The target is an HPt domain-containing protein from Pseudomonadaceae; the sequence used may be just one domain of it. The site is a mostly helical surface that mixes hydrophobic side chains with small polar and charged ones.

Target sequence: MNEIHLDRDVLSTLKEVMEDGYLELLDTFLNDSEARLRVLHEARDAERLSATAHSFKGSSSNMGAIRLAELCGELEQRAKQPSLGGIEKLVSEIDSEFAHVRNLCREERESFHC

Starting minibinder, 69 residues: SIPQRLIILLVRYGLEPLVFPSLRAYRRARRRSSDAAAERAFYRVMRRNAEKKPDTPEVREIFELLAQA

Structure prediction before any mutation:
């Protein structure tokens, strides 16, 4: 059961509502997430980190990526602190969690075509 | 369709927590009644939660789509 990485109940309901648009939804999430992750790696200032983490958290939450959303929420809060020490480790954890989510989304894409 | 466009935008903009509560309302209404009732429940919950968000161009776009529903 991979519920912490990707909530199957959320995806099942999204699939029901989205019908033929489900694949577009998955691709949108994955592409936007890749772009957000690049920003997290490149950003040097608290405001950009916090804003990007905030939107990444929202997008992940909407897709049922519970652990990814939690990590992004932690980064958002950490970026509001006076020092950005330790941010690199958290971004690395987000990177690793997104890899799990990406793999699960790819599996979902394949099963949808079947 | 309008629900599909709303969901895409919410994921794209990262606007939370709008999808989960709206989907829950959709499922509950779908089990009890009809697809049309489920859509209405989805829109009602989404509109209520979107009203709590700051007035940004992204949120305005959501309201524009909701107005078409």
């Amino acid at each position: 059961m991979n519920e912490i990485h990707l909530d199957r109940d959320v995806l099942s309901t999204l699939k029901e509502v989205m019908e033929d648009g489900y694949l577009e939804l998955l691709d949108t999430f994955l592409n936007d997430s890749e772009a957000r992750l690049r920003v997290l790696h490149e950003a040097r200032d608290a405001e950009r980190l916090s804003a990007t983490a905030h939107s990444f958290k929202g997008s992940s939450s909407n897709m049922g990526a519970i652990r990814l959303a939690e990590l992004c929420g932690e980064l958002e809060q950490r970026a509001k602190q006076p020092s950005l020490g330790g941010i690199e480790k958290l971004v690395s954890e987000i990177d690793s969690e997104f890899a799990h989510v990406r793999n699960l989304c790819r599996e979902e894409r394949e099963s949808f075509h079947c | 369709s309008i629900p599909q466009r709303l969901i895409i935008l919410l994921v794209r903009y990262g606007l939370e927590p709008l999808v989960f509560p709206s989907l829950r309302a959709y499922r509950r209404a779908r089990r009890r009644s009809s697809d049309a009732a489920a859509e209405r429940a989805f829109y009602r919950v989404m509109r209520r939660n979107a009203e709590k968000k700051p007035d940004t161009p992204e949120v305005r776009e959501i309201f524009e789509l909701l107005a078409q529903a």

The binder's first helix lies against target M18, L25 and F29, the following loop passes target G58 and N62, and the second helix runs along target V10, T13 and V17. All structures and effects come from comparing predicted interfaces, not from measurement. Each candidate is built on and compared with the template, the best design up to that point.

## Candidate 1: I8Y and E16L

Combining I8Y in the first helix with E16L in the loop gives a large predicted loss. In the template, I8 rests against target M18 and E24, while binder E16 forms a salt bridge with target K57 and lies over G58. The variant cannot be placed reliably. A bulkier ring at position 8, the missing charge at 16, or both could be responsible.

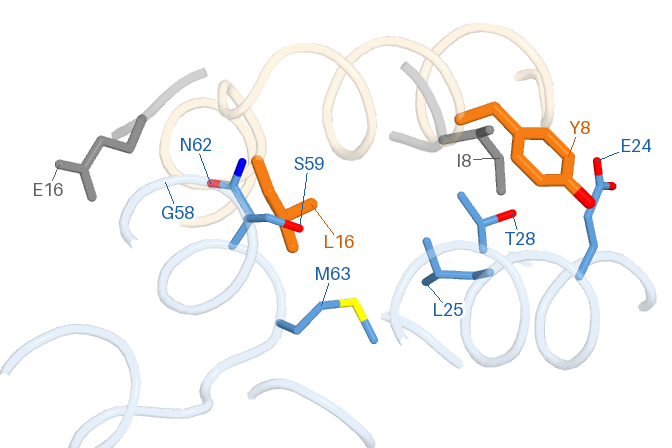
I8Y and E16L overlaid on the template's pose near target E24, L25 and G58, with old side chains in gray, new ones in orange and target residues in blue. Here and below, any dashes link polar atoms that lie close in one sampled model; a bond that most other predictions lack is treated as absent in the text.

## Candidate 2: Q4R

With Q4R, early in the first helix, the modelled interface is essentially unchanged in quality, and the template stays. Glutamine hydrogen-bonds to the backbone of target V17 and M18. Arginine gives up those bonds but stays against M18 and forms a salt bridge with target D20, while binder I2 gains contact with target V17. These changes appear to cancel.

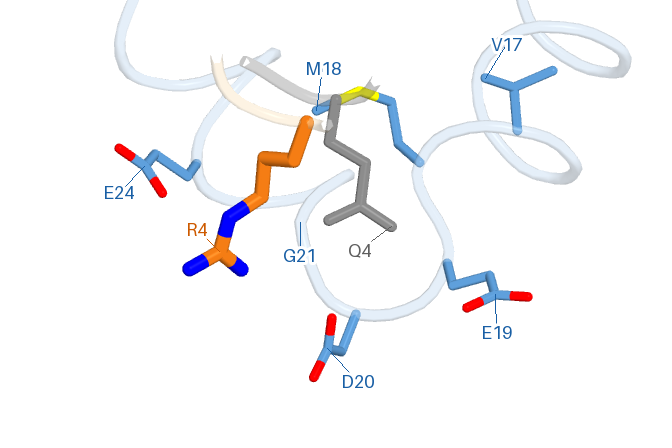
Q4R beside target V17, M18 and D20.

## Candidate 3: L15Y

The predicted effect of L15Y, in the loop, is negative. The backbone of L15 hydrogen-bonds to target N62, whereas tyrosine only grazes that residue. Since the bond comes from the main chain, the larger side chain may act indirectly, by changing how the loop sits.

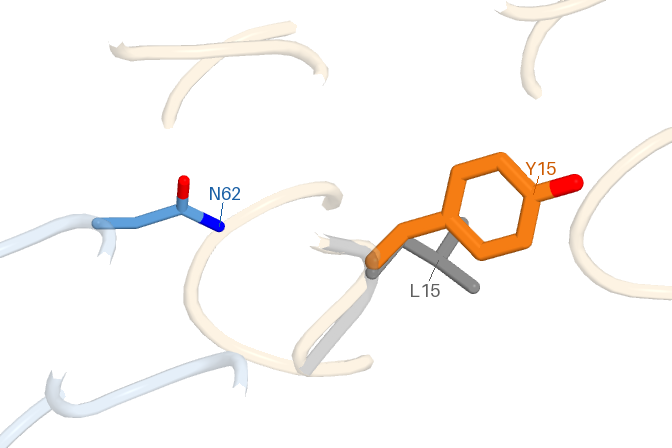
L15Y next to target N62.

## Candidate 4: R27S

R27S, in the second helix, is neutral in the prediction and is not kept. Arginine hydrogen-bonds to target T13; the much shorter serine makes only marginal contact with target T13 and E16. That hydrogen bond seems to contribute little in this template.

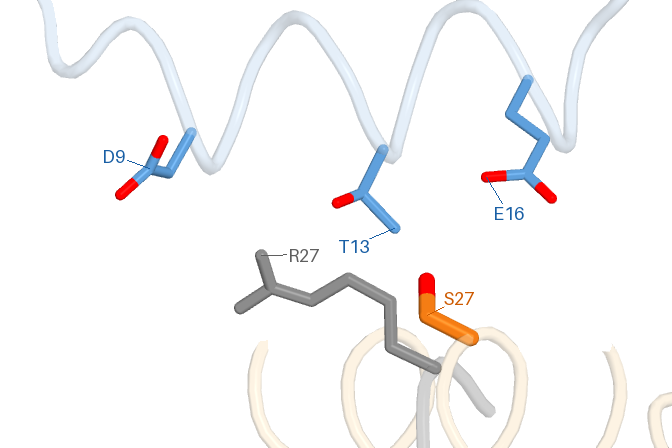
R27S with target D9, T13 and E16.

## Candidate 5: Q4E and L23Q

The modelled interface deteriorates when Q4E is paired with L23Q in the second helix. Glutamate at 4 touches target M18 and G21, but lacks the amide that donates hydrogen bonds to the target backbone. Glutamine at 23 retains leucine's contacts with target T13 and L14 and also reaches V10, bonding to its backbone. The pair loses despite this new bond, and neither substitution can be singled out.

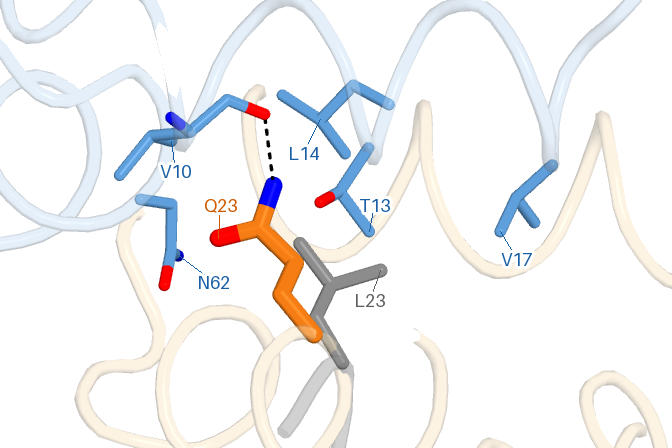
L23Q among target V10, T13 and L14.

## Candidate 6: L23A

L23A produces a large predicted gain, and this candidate becomes the template. Leucine sits against target T13 and L14, which alanine hardly reaches. The new contacts appear a helical turn to either side: binder F20 now meets target T13, and binder R27 forms a salt bridge with target D9 and leans on target E16. A plausible reading is that leucine holds the second helix off the surface, and a small side chain lets its neighbours settle in.

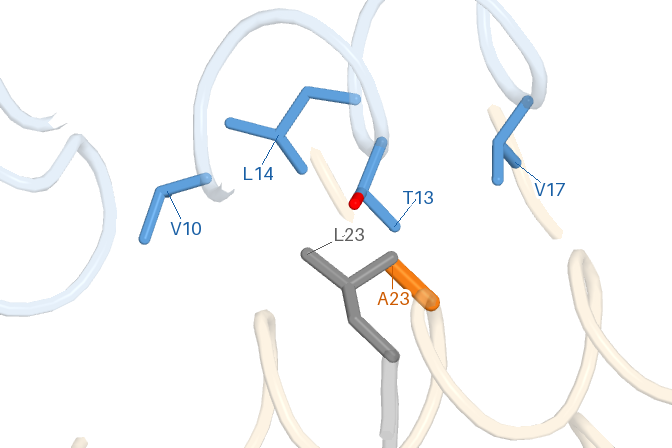
L23A facing target T13, L14 and V17.

## Candidate 7: E16L

On its own, E16L causes a large predicted loss. In the current template, binder E16 lies over target G58 and hydrogen-bonds to S61. With leucine, the prediction finds no dependable arrangement of the complex. A hydrophobic side chain probably suits this polar patch poorly, which could also account for candidate 1 without telling us anything about I8Y.

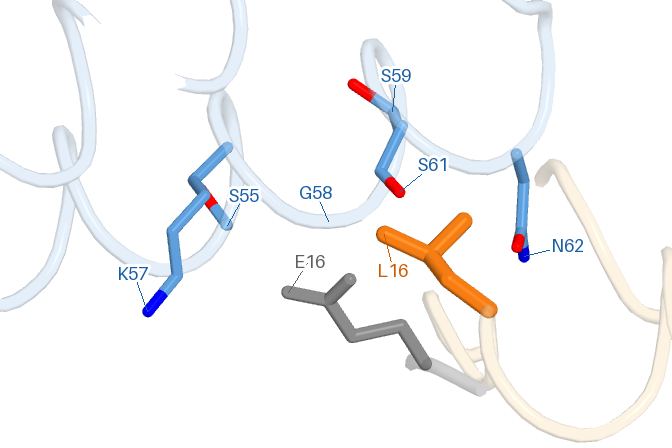
Binder E16L near target K57, G58 and S61.

## Candidate 8: E16D and A23R

Together, E16D and A23R have a strongly negative predicted effect. Aspartate stays over target G58 but loses the bond to S61, and arginine presses against target V10 and T13. Two contacts that came with alanine disappear, F20 with target T13 and R27 with target D9, as does the bond from Q4 to target V17. This fits renewed crowding at position 23, although the pair does not isolate it.

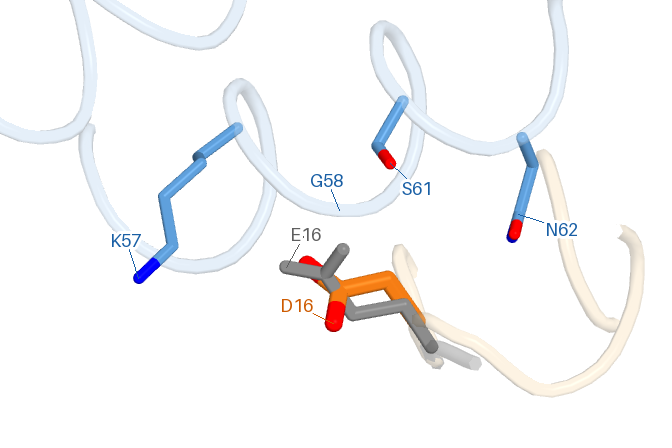
Binder E16D beside target G58, S61 and N62.

## Candidate 9: L18S and R24S

Placing L18S and R24S in the second helix leads to a predicted loss. Both positions are peripheral: L18 skims target N62, a contact that serine drops, and position 24 skims target T13 either way. Farther off, binder I7 loses its packing against target L14, V17 and L25, while binder P17 gains target S61 and N62, and R27 gains target V17. The binder may shift at the first helix's expense, but the local contacts do not show why.

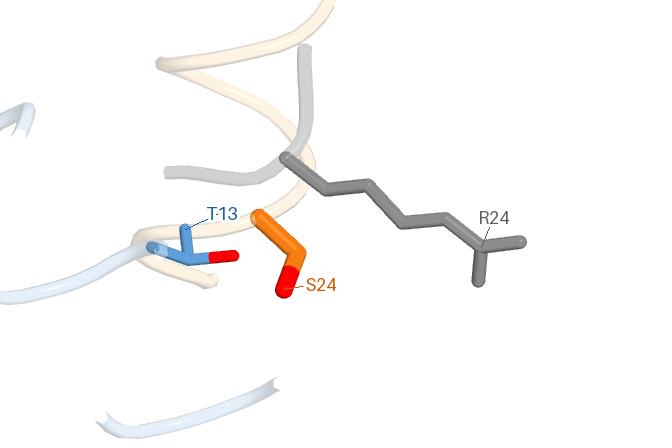
R24S near target T13.

## Candidate 10: I8S

With I8S, the modelled interface deteriorates. Isoleucine covers target M18, E24 and L25 from the first helix. Serine makes no lasting contact, and the binder adopts a different pose. The branched hydrocarbon side chain probably helps locate the helix on this largely nonpolar patch.

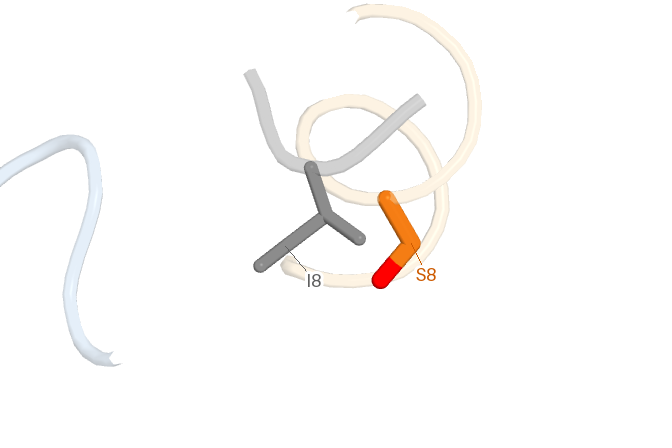
I8S with the old binder overlaid on the new pose and no target residue near enough to draw.

## Candidate 11: Q4K

Q4K results in a predicted loss. Lysine remains against target M18 and forms salt bridges with E19 and D20, but glutamine's bonds to the target backbone are gone. Exposed charge pairs may be a poor replacement for those bonds. Arginine makes a similar exchange without cost on the starting template, so the balance seems to depend on the side chain or its setting.

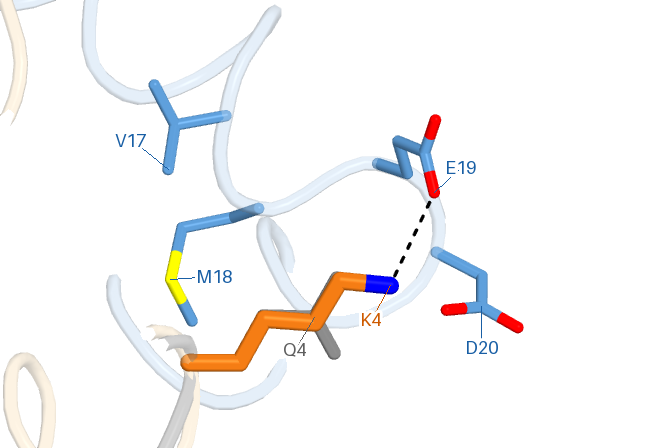
Q4K with target M18, E19 and D20.

## Candidate 12: F20Q

F20Q, in the second helix, brings no appreciable predicted change and is not carried forward. Phenylalanine contacts target V10 and T13. Glutamine keeps the V10 contact and hydrogen-bonds to the backbone of target S61, which apparently makes up for the missing ring.

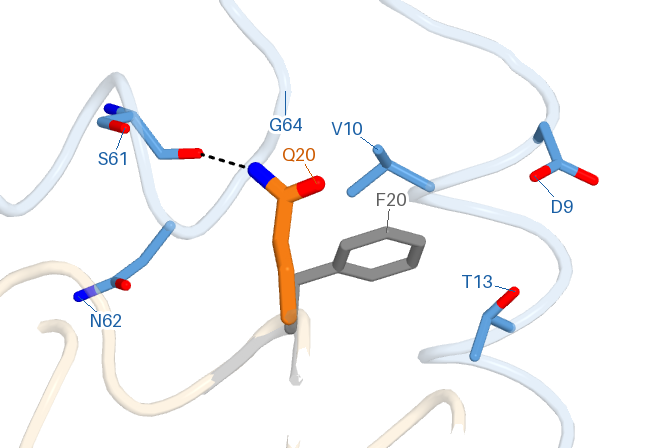
F20Q among target V10, T13 and S61.

## Candidate 13: R24H

The predicted effect of R24H is neutral, so the template keeps arginine. Both side chains sit at the very edge of contact with target T13, suggesting that the interface depends little on arginine's length or charge here.

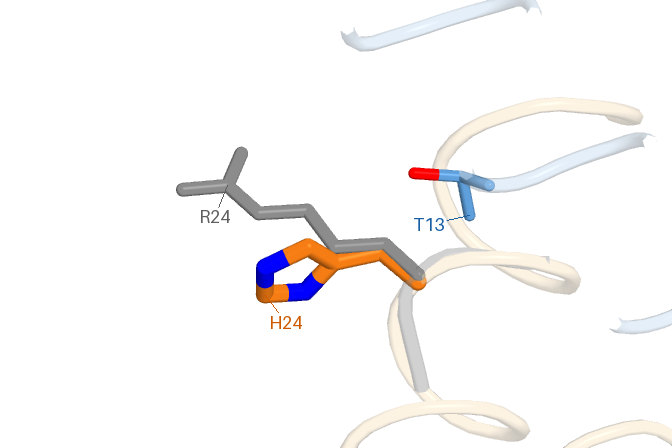
R24H beside target T13.

## Candidate 14: V11F and R12H

The modelled interface deteriorates sharply with V11F and R12H, at the end of the first helix. V11 nestles among target L25, F29 and M63, with its backbone bonded to S59. R12 lies along target T28, pairs with D32 and bonds through its backbone to R36. The variant has no trustworthy placement. Phenylalanine may be too large for the recess, and the shorter, mostly uncharged histidine is unlikely to preserve the salt bridge; either could explain the result.

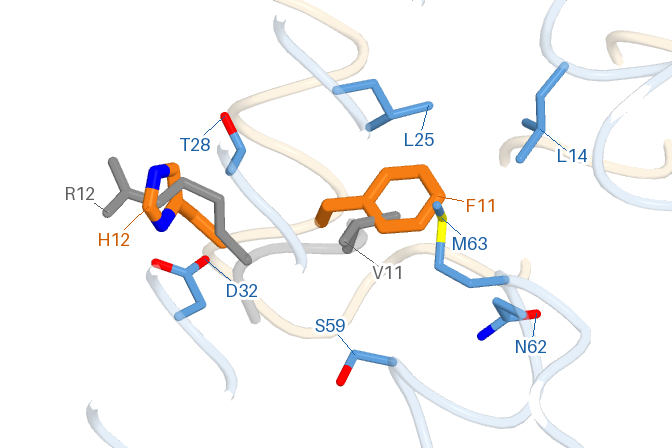
V11F and R12H with target L25, T28, D32 and M63.

## Candidate 15: Q4E and L18R

A large predicted loss follows from Q4E with L18R. Glutamate again touches target M18 without bonding to the backbone of V17 and M18. Arginine at 18, like leucine, only brushes target N62. The missing bonds and a negative charge near target E19 and D20 may both count, but an effect of L18R on the binder's own fold cannot be excluded.

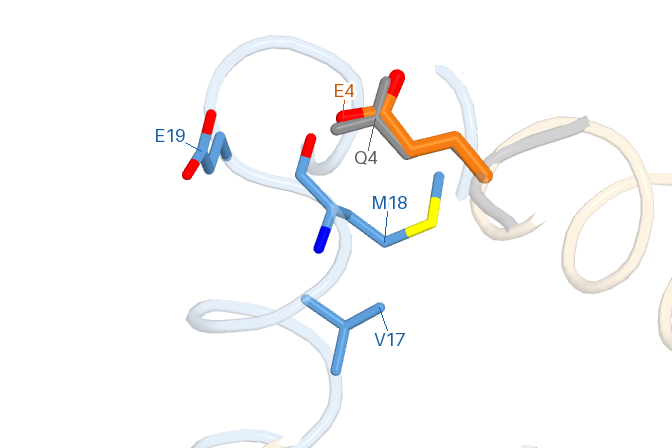
Q4E near target V17, M18 and E19.

## Candidate 16: E16D and P17G

The modelled interface improves with the loop substitutions E16D and P17G, and both join the template. Aspartate trades glutamate's packing against target G58 and bond to S61 for light contact with G58, S61 and N62. Glycine just reaches target N62, where proline has no persistent contact. These contacts do not explain the gain. Glycine may let the loop relax, but it is not tested alone.

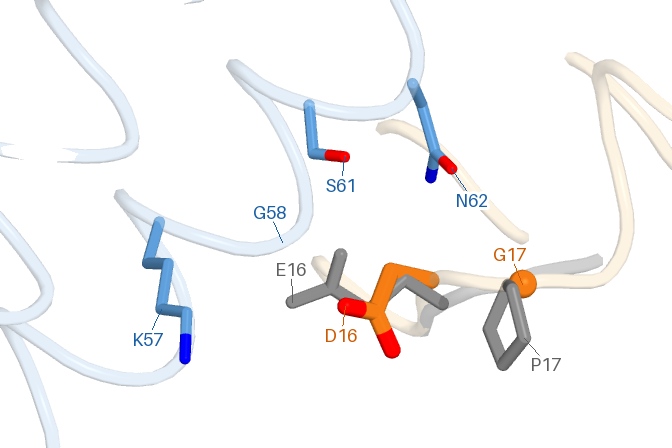
Binder E16D and P17G beside target G58, S61 and N62.

## Candidate 17: Y43F and D55P

Y43F in the third helix and D55P in a later loop leave the prediction about level, and neither is kept. These positions do not engage the target before or after, so removing a hydroxyl and stiffening a loop presumably have little bearing on the interface.

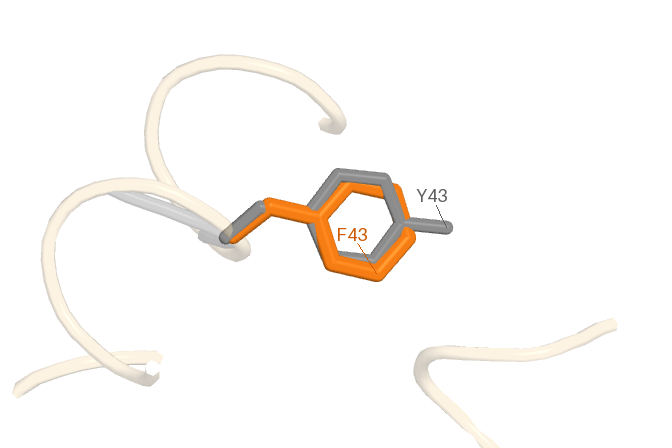
Y43F, with no target residue close enough to show.

## Candidate 18: V11E

For V11E, the predicted effect is strongly negative. Glutamate occupies valine's place among target L25, F29 and M63, but the backbone bond to S59 is lost. Binder Q4 loses its bond to target V17, I7 its packing there, and F20 its contact with target T13. New contacts from binder Y26 to target E16 and from F42 to target V17 do not compensate. Burying a charge among hydrophobic residues is the likely cost.

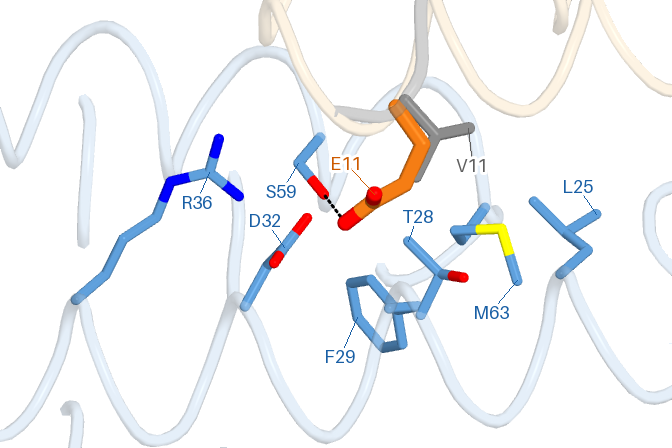
V11E among target L25, F29, S59 and M63.

## The resulting design and the target's preferences

The best design is candidate 16, which carries E16D, P17G and L23A. It shows a large predicted gain over the start, and its interface is modelled with confidence.

Final sequence: SIPQRLIILLVRYGLDGLVFPSARAYRRARRRSSDAAAERAFYRVMRRNAEKKPDTPEVREIFELLAQA

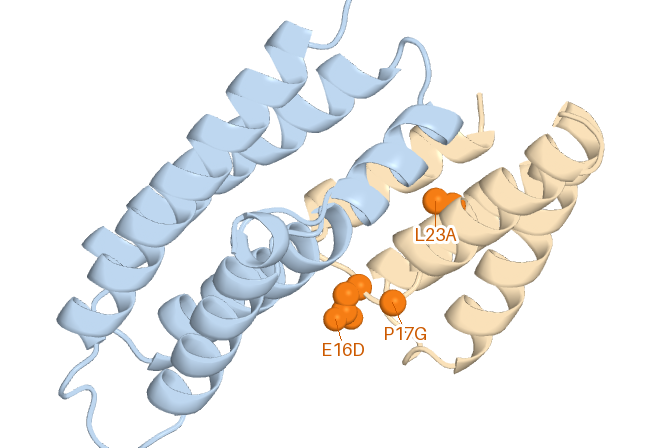
The final complex, with the target in pale blue, the binder in pale orange and the side chains that differ from the start as orange spheres.

The predictions favor a first helix with an aliphatic face: binder I7, I8 and V11 cover the patch formed by target L14, V17, M18, L25, F29 and M63. Polar contacts flank it, with the amide of Q4 bonded to the target backbone and R12 paired with target D32, though R12 is never varied alone. The backbones of binder L10 and L15 hold target N62. In the loop, the favored combination is leucine at 15, an acidic residue at 16 and glycine at 17.

On the second helix, the predictions favor a small residue at 23. Around it, F20 and Y26 cover target V10, T13 and V17, while binder R27, R30 and R31 pair with target D9, E19 and E16, respectively. Glutamine at 20 and histidine at 24 are tolerated, as is serine at 27 on the starting template.

The predictions argue against bulk at 23, a negative charge at 11, serine at 8, tyrosine at 15, leucine at 16 and lysine at 4. Overall, they favor a close hydrophobic fit and preserved backbone hydrogen bonds over simply adding contacts.